The surface at issue belongs to a YdhG-like domain-containing protein from bacteria. The binder, a three-helix miniprotein of 63 residues, lies across exposed strands and the loops beside them. That patch offers a greasy, aromatic middle with charged and polar groups around its edges. Every structure and every binding outcome described below is a product of computation, and none has been tested at the bench.

Target sequence: MAKVQKPTDIDAYISQFHSDVQAVLREVREAIHRAAPEAEETISYQMPAFRQHGILFYFAAWKGHIGLYPPISGDKAIEKAIARYAGPKGNLQFPLDEPMPLDLIERIVRLRVKQDAEKASAKWNKKAEHSRKPRTSRSSRNPFGIARTGG

Starting binder: NSEEEEEEKRIAAEIVESLLDYMEKENVFSERAKQIIELKLERRVPGWKKLKERLERVLRRFQ

In silico complex, binder last:
Amino acid sequence: MAKVQKPTDIDAYISQFHSDVQAVLREVREAIHRAAPEAEETISYQMPAFRQHGILFYFAAWKGHIGLYPPISGDKAIEKAIARYAGPKGNLQFPLDEPMPLDLIERIVRLRVKQDAEKASAKWNKKAEHSRKPRTSRSSRNPFGIARTGG
Amino acid sequence: NSEEEEEEKRIAAEIVESLLDYMEKENVFSERAKQIIELKLERRVPGWKKLKERLERVLRRFQ
């Protein structure tokens, strides 16, 4: 088997597959874009990925399935819905010989967007508290810096 | 940034584990998976030495 080419974008990645697998990959890509319209596409460690504040997830096609990484947690209904697709370590495997569950994939993506934003917000709050500097947001206080001008 | 790069490396190591699990559990060889794993191991993702030993064991099953 020929050596895997090193694609520079998701279009190049998809082009390596047979046309029926390409169609499935495009459906998944479109579902991701619908659920995460602000996400940026990237290739990381030779796999397609989507990023906002950080990596949302990776996805890739293998011989029998579309894989989605890393494992999904943090929402009880989604965890129940994805259980049948979970591999041994919890990474998801969507069989290519079954209809692709695009609505479920969209739900997964929306959860990851929320978690990514929450993680980024928590890092910002922790960093601000750790620095112990007074805020230099003088303008939000300063426009009203005239004390007691009319109560 | 450096923190984001470390997170990406951790996920890459999890992907290697998942692909090794897949080939092992389903008894399926995938040349594409092997090549991707090798590339990630060359980048020295967390635990790469143990994962490399595991890859070698998995590949022996398909000799």

On the target, the middle of the patch is M47, Y58, W62, H65 and Y69, all on strands. Loop residues surround it: Y45 and Q46 on one side, K63 and G64 at a turn, and P70, P88, K89 and N91 on another side. R51 adds a positive charge.

The starting binder meets this surface mainly with its first two helices. From helix 1, I11, I15, L19 and Y22 face the hydrophobic middle, while E8 pairs with R51 and D21 with K89. From helix 2, I36 covers M47 and W62, and L39 lies near Q46. Helix 3 stays mostly behind, though its R54 sits close to the like-charged K89. This design is the first parent.

## Variant 1: E8L and I11V

For the variant with E8L and I11V, the predicted binding affinity declines sharply, and the parent is kept. Both positions are on helix 1. In the parent, E8 forms a salt bridge with the target's R51 and rests against I55, while I11 covers Y58 and P70. With both substitutions the model no longer settles on a trustworthy placement, so new contacts can't be read. Leucine has no charge to offer R51, which probably hurts, but the pair can't be separated.

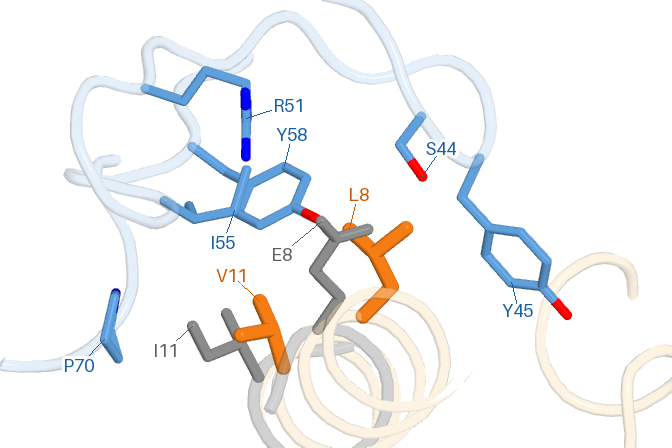
E8L and I11V, with the old side chains in gray, the new ones in orange, and target residues S44, Y45, R51, I55, Y58 and P70 in blue. The close-ups each come from a single predicted structure, whose polar contacts are dashed; the text counts only contacts that most of the models share.

## Variant 2: F29L

F29L on the binder: predicted binding is down against the parent, which stays in place. Position 29 is in the loop between helices 1 and 2. The phenylalanine only grazes the target's K63, and the leucine has no lasting contact at all. Losing the larger aromatic side chain may cost a little coverage at this edge, though so faint a contact explains the result only weakly.

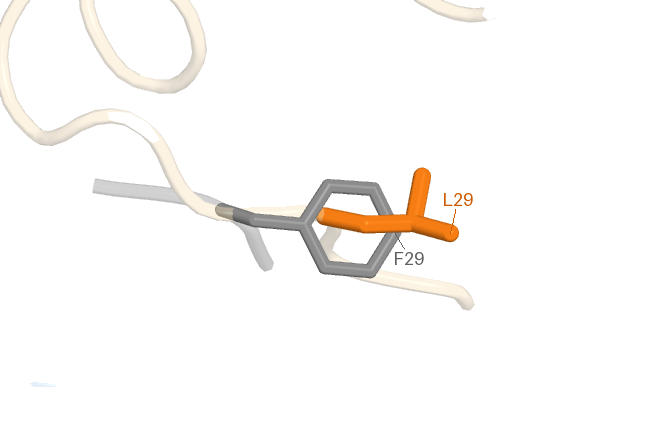
F29L, where no target residue is close enough to be drawn.

## Variant 3: E14N and E26D

Think of E14N with E26D as a predicted upgrade to binding; this variant becomes the parent. E14, on helix 1, brushes the target's P70, P71 and N91, and N14 hydrogen-bonds to N91 instead. An amide is a natural polar partner for another amide, which may help. Position 26, near the end of the same helix, touches nothing on the target before or after. Elsewhere, E4 gains a salt bridge with K123, E17 rests on K89, and the side chain of Y22 hydrogen-bonds to the backbone of K63. The two substitutions arrive together, so neither can claim the gain.

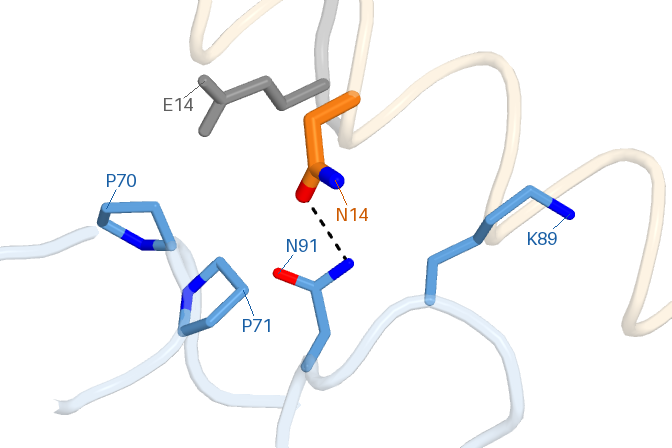
E14N, shown with target residues P70, P71, K89 and N91.

## Variant 4: S30P and L39R

Following S30P and L39R, the complex with the target is predicted to be less stable, and the parent holds its place. S30, in the loop, loses its slight touch on W62 when it becomes proline. On helix 2, L39 lies against Y45 and Q46; R39 keeps Y45 but gives up Q46 and comes near the target's K6. Two positive charges repel, a plausible part of the loss. Y22 also trades its bond to the K63 backbone for hydrogen bonds to H65 and Y69, and A33 loses W62.

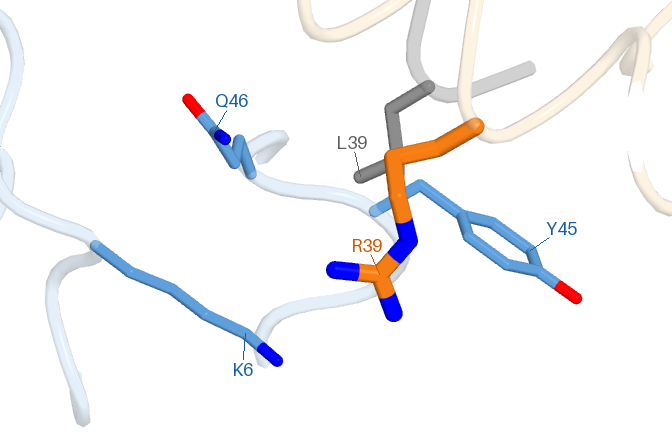
L39R, shown with target residues K6, Y45 and Q46.

## Variant 5: D21E and K40L

For the variant with D21E and K40L, the predicted binding affinity holds steady, and the parent is not replaced. D21, on helix 1, forms a salt bridge with the target's K89. The longer E21 keeps the charge but lies against P88 instead. On helix 2, K40 grazes S44, Y45 and M47, whereas L40 makes firmer contact with Y45. E8 also loses R51 and I55, and I36 loses W62. Those losses would suggest a weaker complex, so the contacts don't explain the flat result.

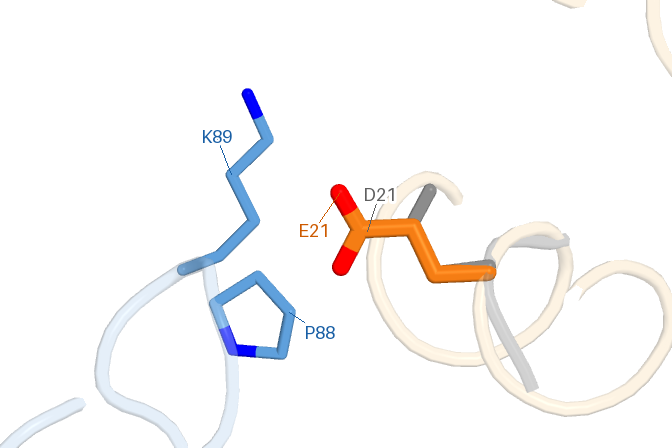
D21E, shown with target residues P88 and K89.

## Variant 6: E6R and I36V

E6R and I36V on the binder: predicted binding is up against the parent, and this variant takes over that role. Position 6, near the start of helix 1, has no steady contact with the target either way. I36, on helix 2, covers Q46, M47 and W62; V36 lets go of Q46 but keeps M47 and W62. Valine is smaller yet still hydrophobic, so it may suit the greasy part of this spot well enough. E4 loses its salt bridge with K123, and no new contact accounts for the gain. The two substitutions share the result.

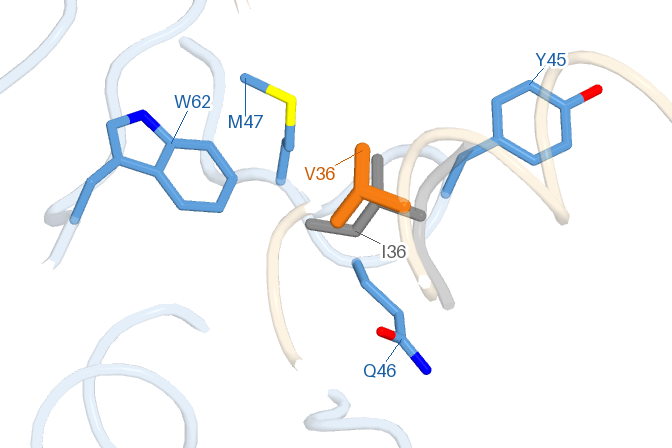
I36V, shown with target residues Y45, Q46, M47 and W62.

## Variant 7: E8K and L19T

Think of E8K with L19T as a large predicted downgrade to binding; the parent stands. On helix 1, E8 pairs with R51 and touches I55. K8 stays near I55 and reaches S44 and Y45, but the salt bridge is gone. Lysine carries the same charge as R51, so the old attraction can't be rebuilt. T19 still touches W62, as L19 does, with a smaller and more polar side chain. New contacts to Y45 from E5, A12 and K40 don't make up for the change, while R32 loses W62 and V36 loses M47. How much each substitution contributes is unresolved.

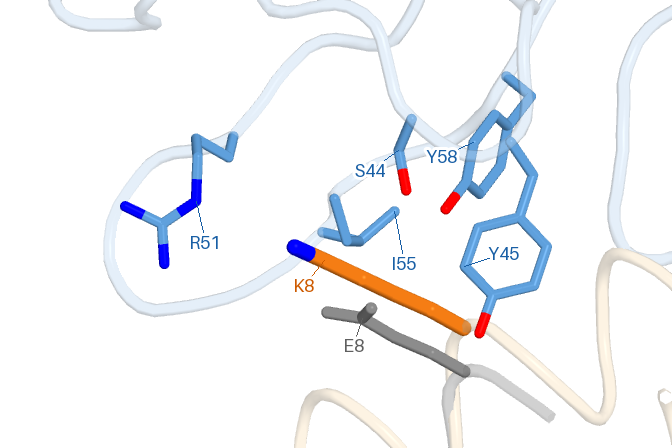
E8K, shown with target residues S44, Y45, R51, I55 and Y58.

## Variant 8: I15E and V36G

Following I15E and V36G, the complex with the target is predicted to be far less stable, and the parent remains. I15, in the middle of helix 1, nestles among M47, Y58 and Y69. V36, across on helix 2, covers M47 and W62. With both changed, the model finds no placement worth trusting. A negative charge is a poor match for a largely hydrophobic pocket, a likely contributor, while glycine removes V36's side chain altogether.

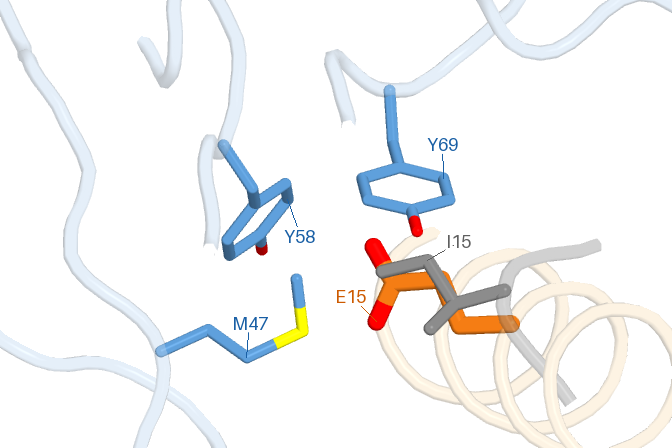
I15E, shown with target residues M47, Y58 and Y69.

## Variant 9: L19A and Q35P

For the variant with L19A and Q35P, the predicted binding affinity falls steeply, and the parent is retained. L19, on helix 1, rests on the target's W62; A19 has no steady contact. Alanine is probably too small to fill the space. On helix 2, Q35 grazes K3, V4 and Q46, and P35 loses even that. R32 also comes away from W62, and Y22 gives up the K63 backbone. A12 and K40 pick up Y45, without rescuing the prediction. The blame can't be divided between the two substitutions here.

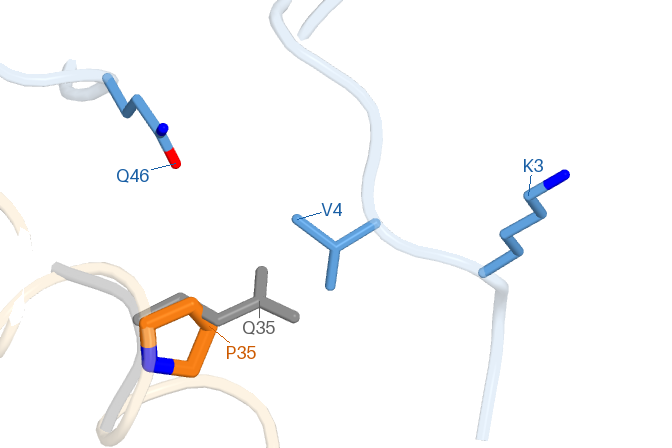
Q35P, shown with target residues K3, V4 and Q46.

## Variant 10: D21N and R43Y

D21N and R43Y on the binder: predicted binding is far down against the parent, which is kept. N21, on helix 1, lies against P88 and no longer pairs with K89. Asparagine is close to aspartate in size but neutral, so the missing charge is a reasonable suspect. On helix 2, R43 both hydrogen-bonds to Y45 and lies against it; Y43 retains only the second contact. Either loss, or both, could lie behind the drop.

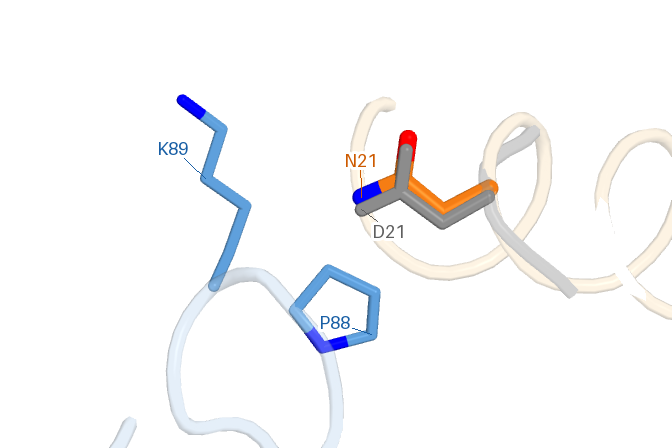
D21N, shown with target residues P88 and K89.

## Variant 11: L19I

Think of L19I as a predicted downgrade to binding; the parent carries on. This substitution stands alone, so the result belongs to position 19 on helix 1. I19 still touches W62, as leucine does, and is just as hydrophobic in character. What differs is where the side chain branches, which suggests that shape matters here as well as greasiness. R32, on helix 2, loses its own contact with W62.

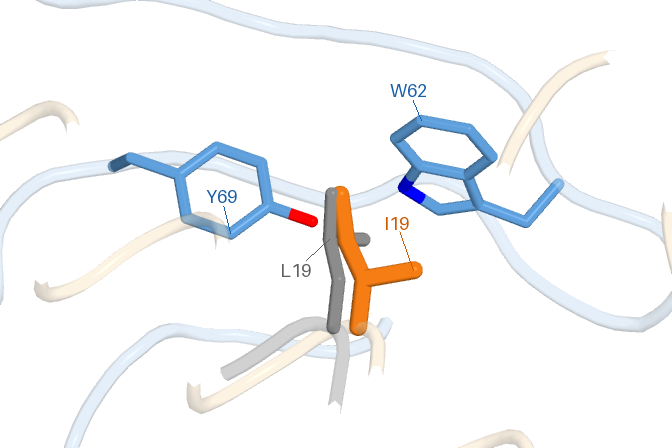
L19I, shown with target residues W62 and Y69.

## Variant 12: V36E and R54K

Following V36E and R54K, the complex with the target is predicted to be far less stable, and the parent is unchanged. V36, on helix 2, covers M47 and W62, but E36 merely skims Q46. A charged side chain is poorly suited to that hydrophobic spot, the likeliest problem. On helix 3, R54 sits near the like-charged K89, and K54 has no steady contact. E17 gains a salt bridge with K89 and A12 gains Y45, while R32 loses its hydrogen bond to Q16 and L39 loses Q46.

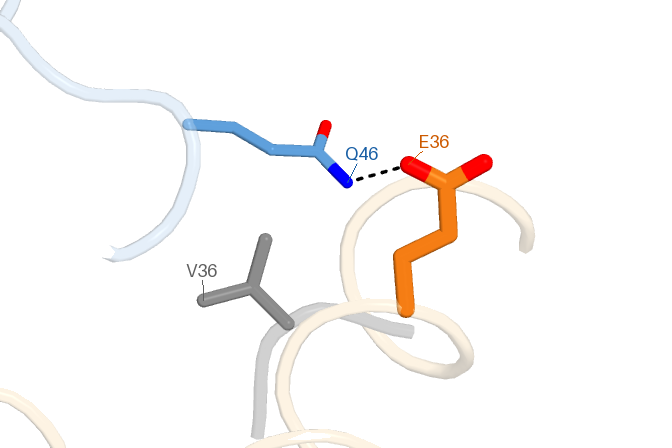
V36E, shown with target residue Q46 and the old binder laid onto the new pose.

## Variant 13: L19M

For the L19M variant, the predicted binding affinity declines sharply, and the parent stays. This is again a single substitution on helix 1. M19 still rests on W62, and the side chain of Y22 moves its hydrogen bond from the backbone of K63 to that of G64. Such a small shift doesn't explain so large a drop. Methionine is hydrophobic but unbranched and more flexible than leucine, which may make for a poorer fit.

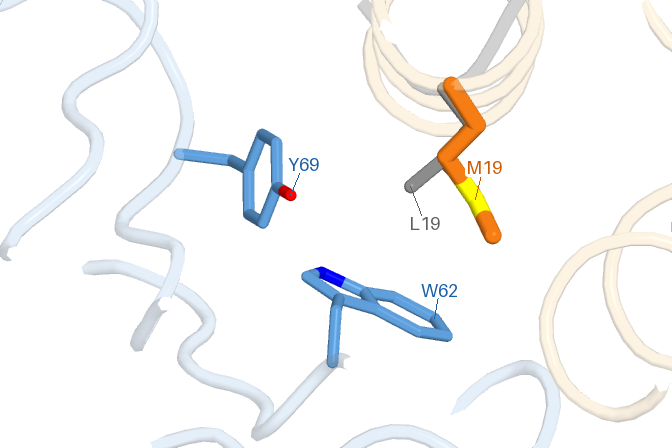
L19M, shown with target residues W62 and Y69.

## Variant 14: S30D

S30D on the binder: predicted binding is up against the parent, and this variant becomes the new one. S30, in the loop between helices 1 and 2, only skims W62 and K63. D30 lies firmly against W62, and its side chain hydrogen-bonds to the backbone of K63. Aspartate is larger and more strongly polar than serine, which probably helps it engage this edge. V28 loses its contact with K63. Because the substitution is alone, the predicted gain belongs to it.

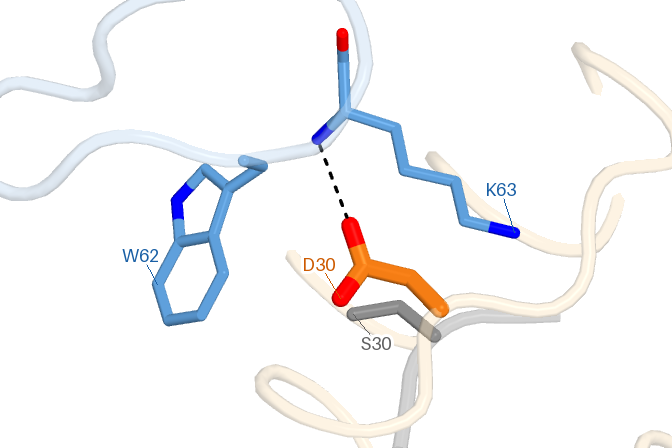
S30D, shown with target residues W62 and K63.

## Variant 15: F29L and K34V

Think of F29L with K34V as a neutral edit for predicted binding; the parent is kept. Next to D30 in the loop, position 29 now hydrogen-bonds to K63 through its own backbone, and L29 does the same. A contact made by the backbone can survive a change of side chain, which fits the flat result. K34, on helix 2, meets nothing on the target, and neither does V34.

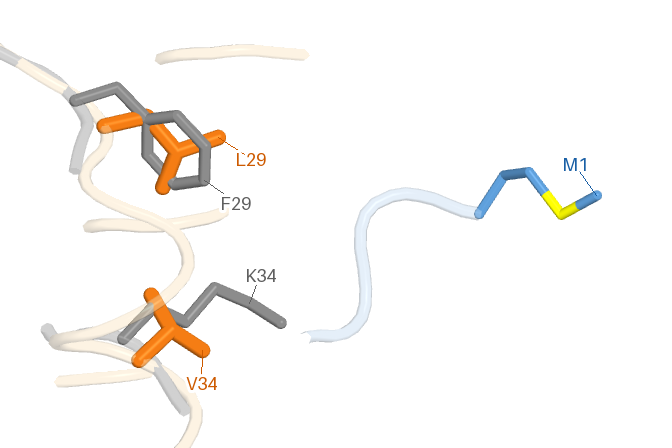
F29L and K34V, shown with target residue M1.

## Variant 16: Y22D and K40G

Following Y22D and K40G, the complex with the target is predicted to be less stable, and the parent holds. Y22, on helix 1, covers W62 and H65, and its side chain hydrogen-bonds to the backbone of K63. D22 gives all that up for a hydrogen bond to Q93. Aspartate has no aromatic ring to lay over W62, a probable cost. On helix 2, K40 skims Y45 and M47, and G40 only Y45. A12 gains Y45, but E8 loses R51, S18 loses N91 and D21 loses P88. The share of each substitution is unknown.

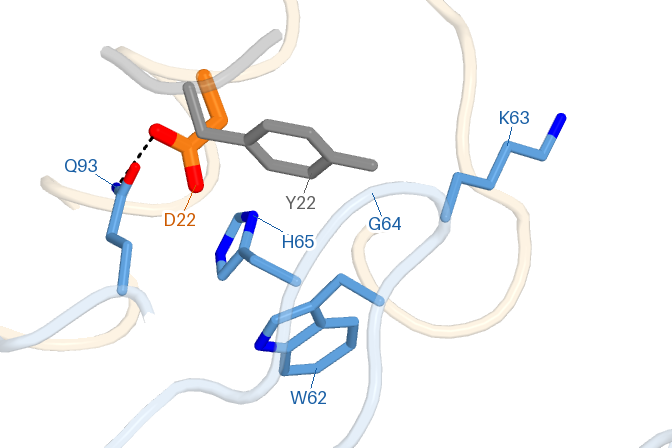
Y22D, shown with target residues W62, K63, G64, H65 and Q93.

## Variant 17: F29L and L41I

For the variant with F29L and L41I, the predicted binding affinity holds steady, and the parent is not replaced. L29 keeps the backbone hydrogen bond to K63, just as F29 does. L41, on helix 2, is away from the target, and so is I41. V28 regains contact with K63, with no visible benefit. With the interface so little altered, a flat prediction is unsurprising.

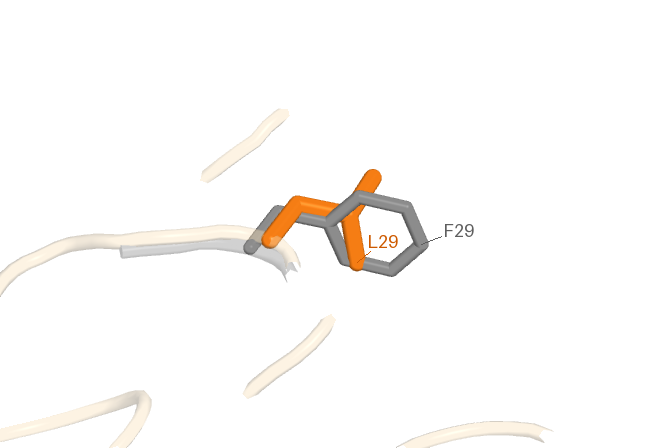
F29L, where no target residue is close enough to be drawn.

## The best design

The overall best is the S30D variant, which carries E6R, E14N, E26D, S30D and I36V together. It is predicted to bind far better than the starting design, with a confidently modelled interface.

Final binder: NSEEEREEKRIAANIVESLLDYMEKDNVFDERAKQVIELKLERRVPGWKKLKERLERVLRRFQ

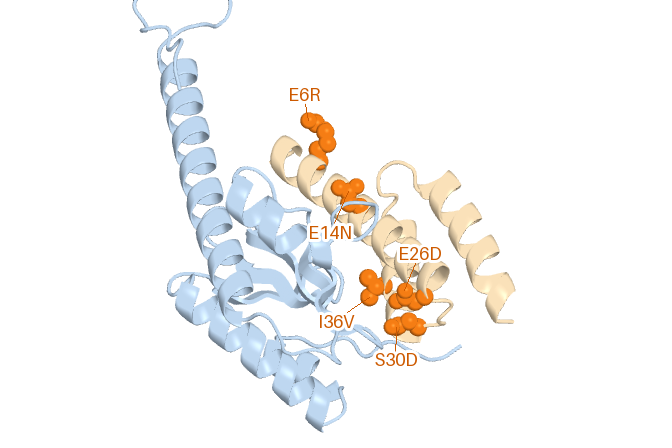
The whole final complex, with the target in pale blue, the binder in pale orange, and the side chains that differ from the start as orange spheres.

## What this target wants from a binder

The predictions favor a hydrophobic ridge on helix 1 set against the target's strands. Position 19 is the clearest case: leucine over W62 outperforms isoleucine and methionine in single substitutions, so keeping a greasy side chain is not enough. Alanine and threonine also fare badly there, though alongside other changes. I15 belongs among M47, Y58 and Y69, and Y22 offers an aromatic ring to W62 and H65; the charged replacements at both positions do worse, again in pairs.

Across on helix 2, position 36 favors a modest hydrophobic side chain over M47 and W62. Valine appears in an improved variant, while glycine and glutamate appear in much weaker ones, each with a partner substitution.

Around the rim, charge should complement the target. An acid at position 8 suits R51, and one at position 21 suits K89. Losing the charge at either position coincides with a large predicted drop, while glutamate at 21 is tolerated, all in paired tests. Added positive charge near K6 or R51 is best avoided.

In the loop, aspartate at position 30 has the firmest support, engaging W62 and the backbone of K63. Its neighbor F29 is less clear: leucine is worse alone in the starting design but neutral in later pairs, so there is no case for changing it. Asparagine at 14, facing N91, is promising but unproven on its own, and the gains that came with E6R and E26D have no direct contact to explain them.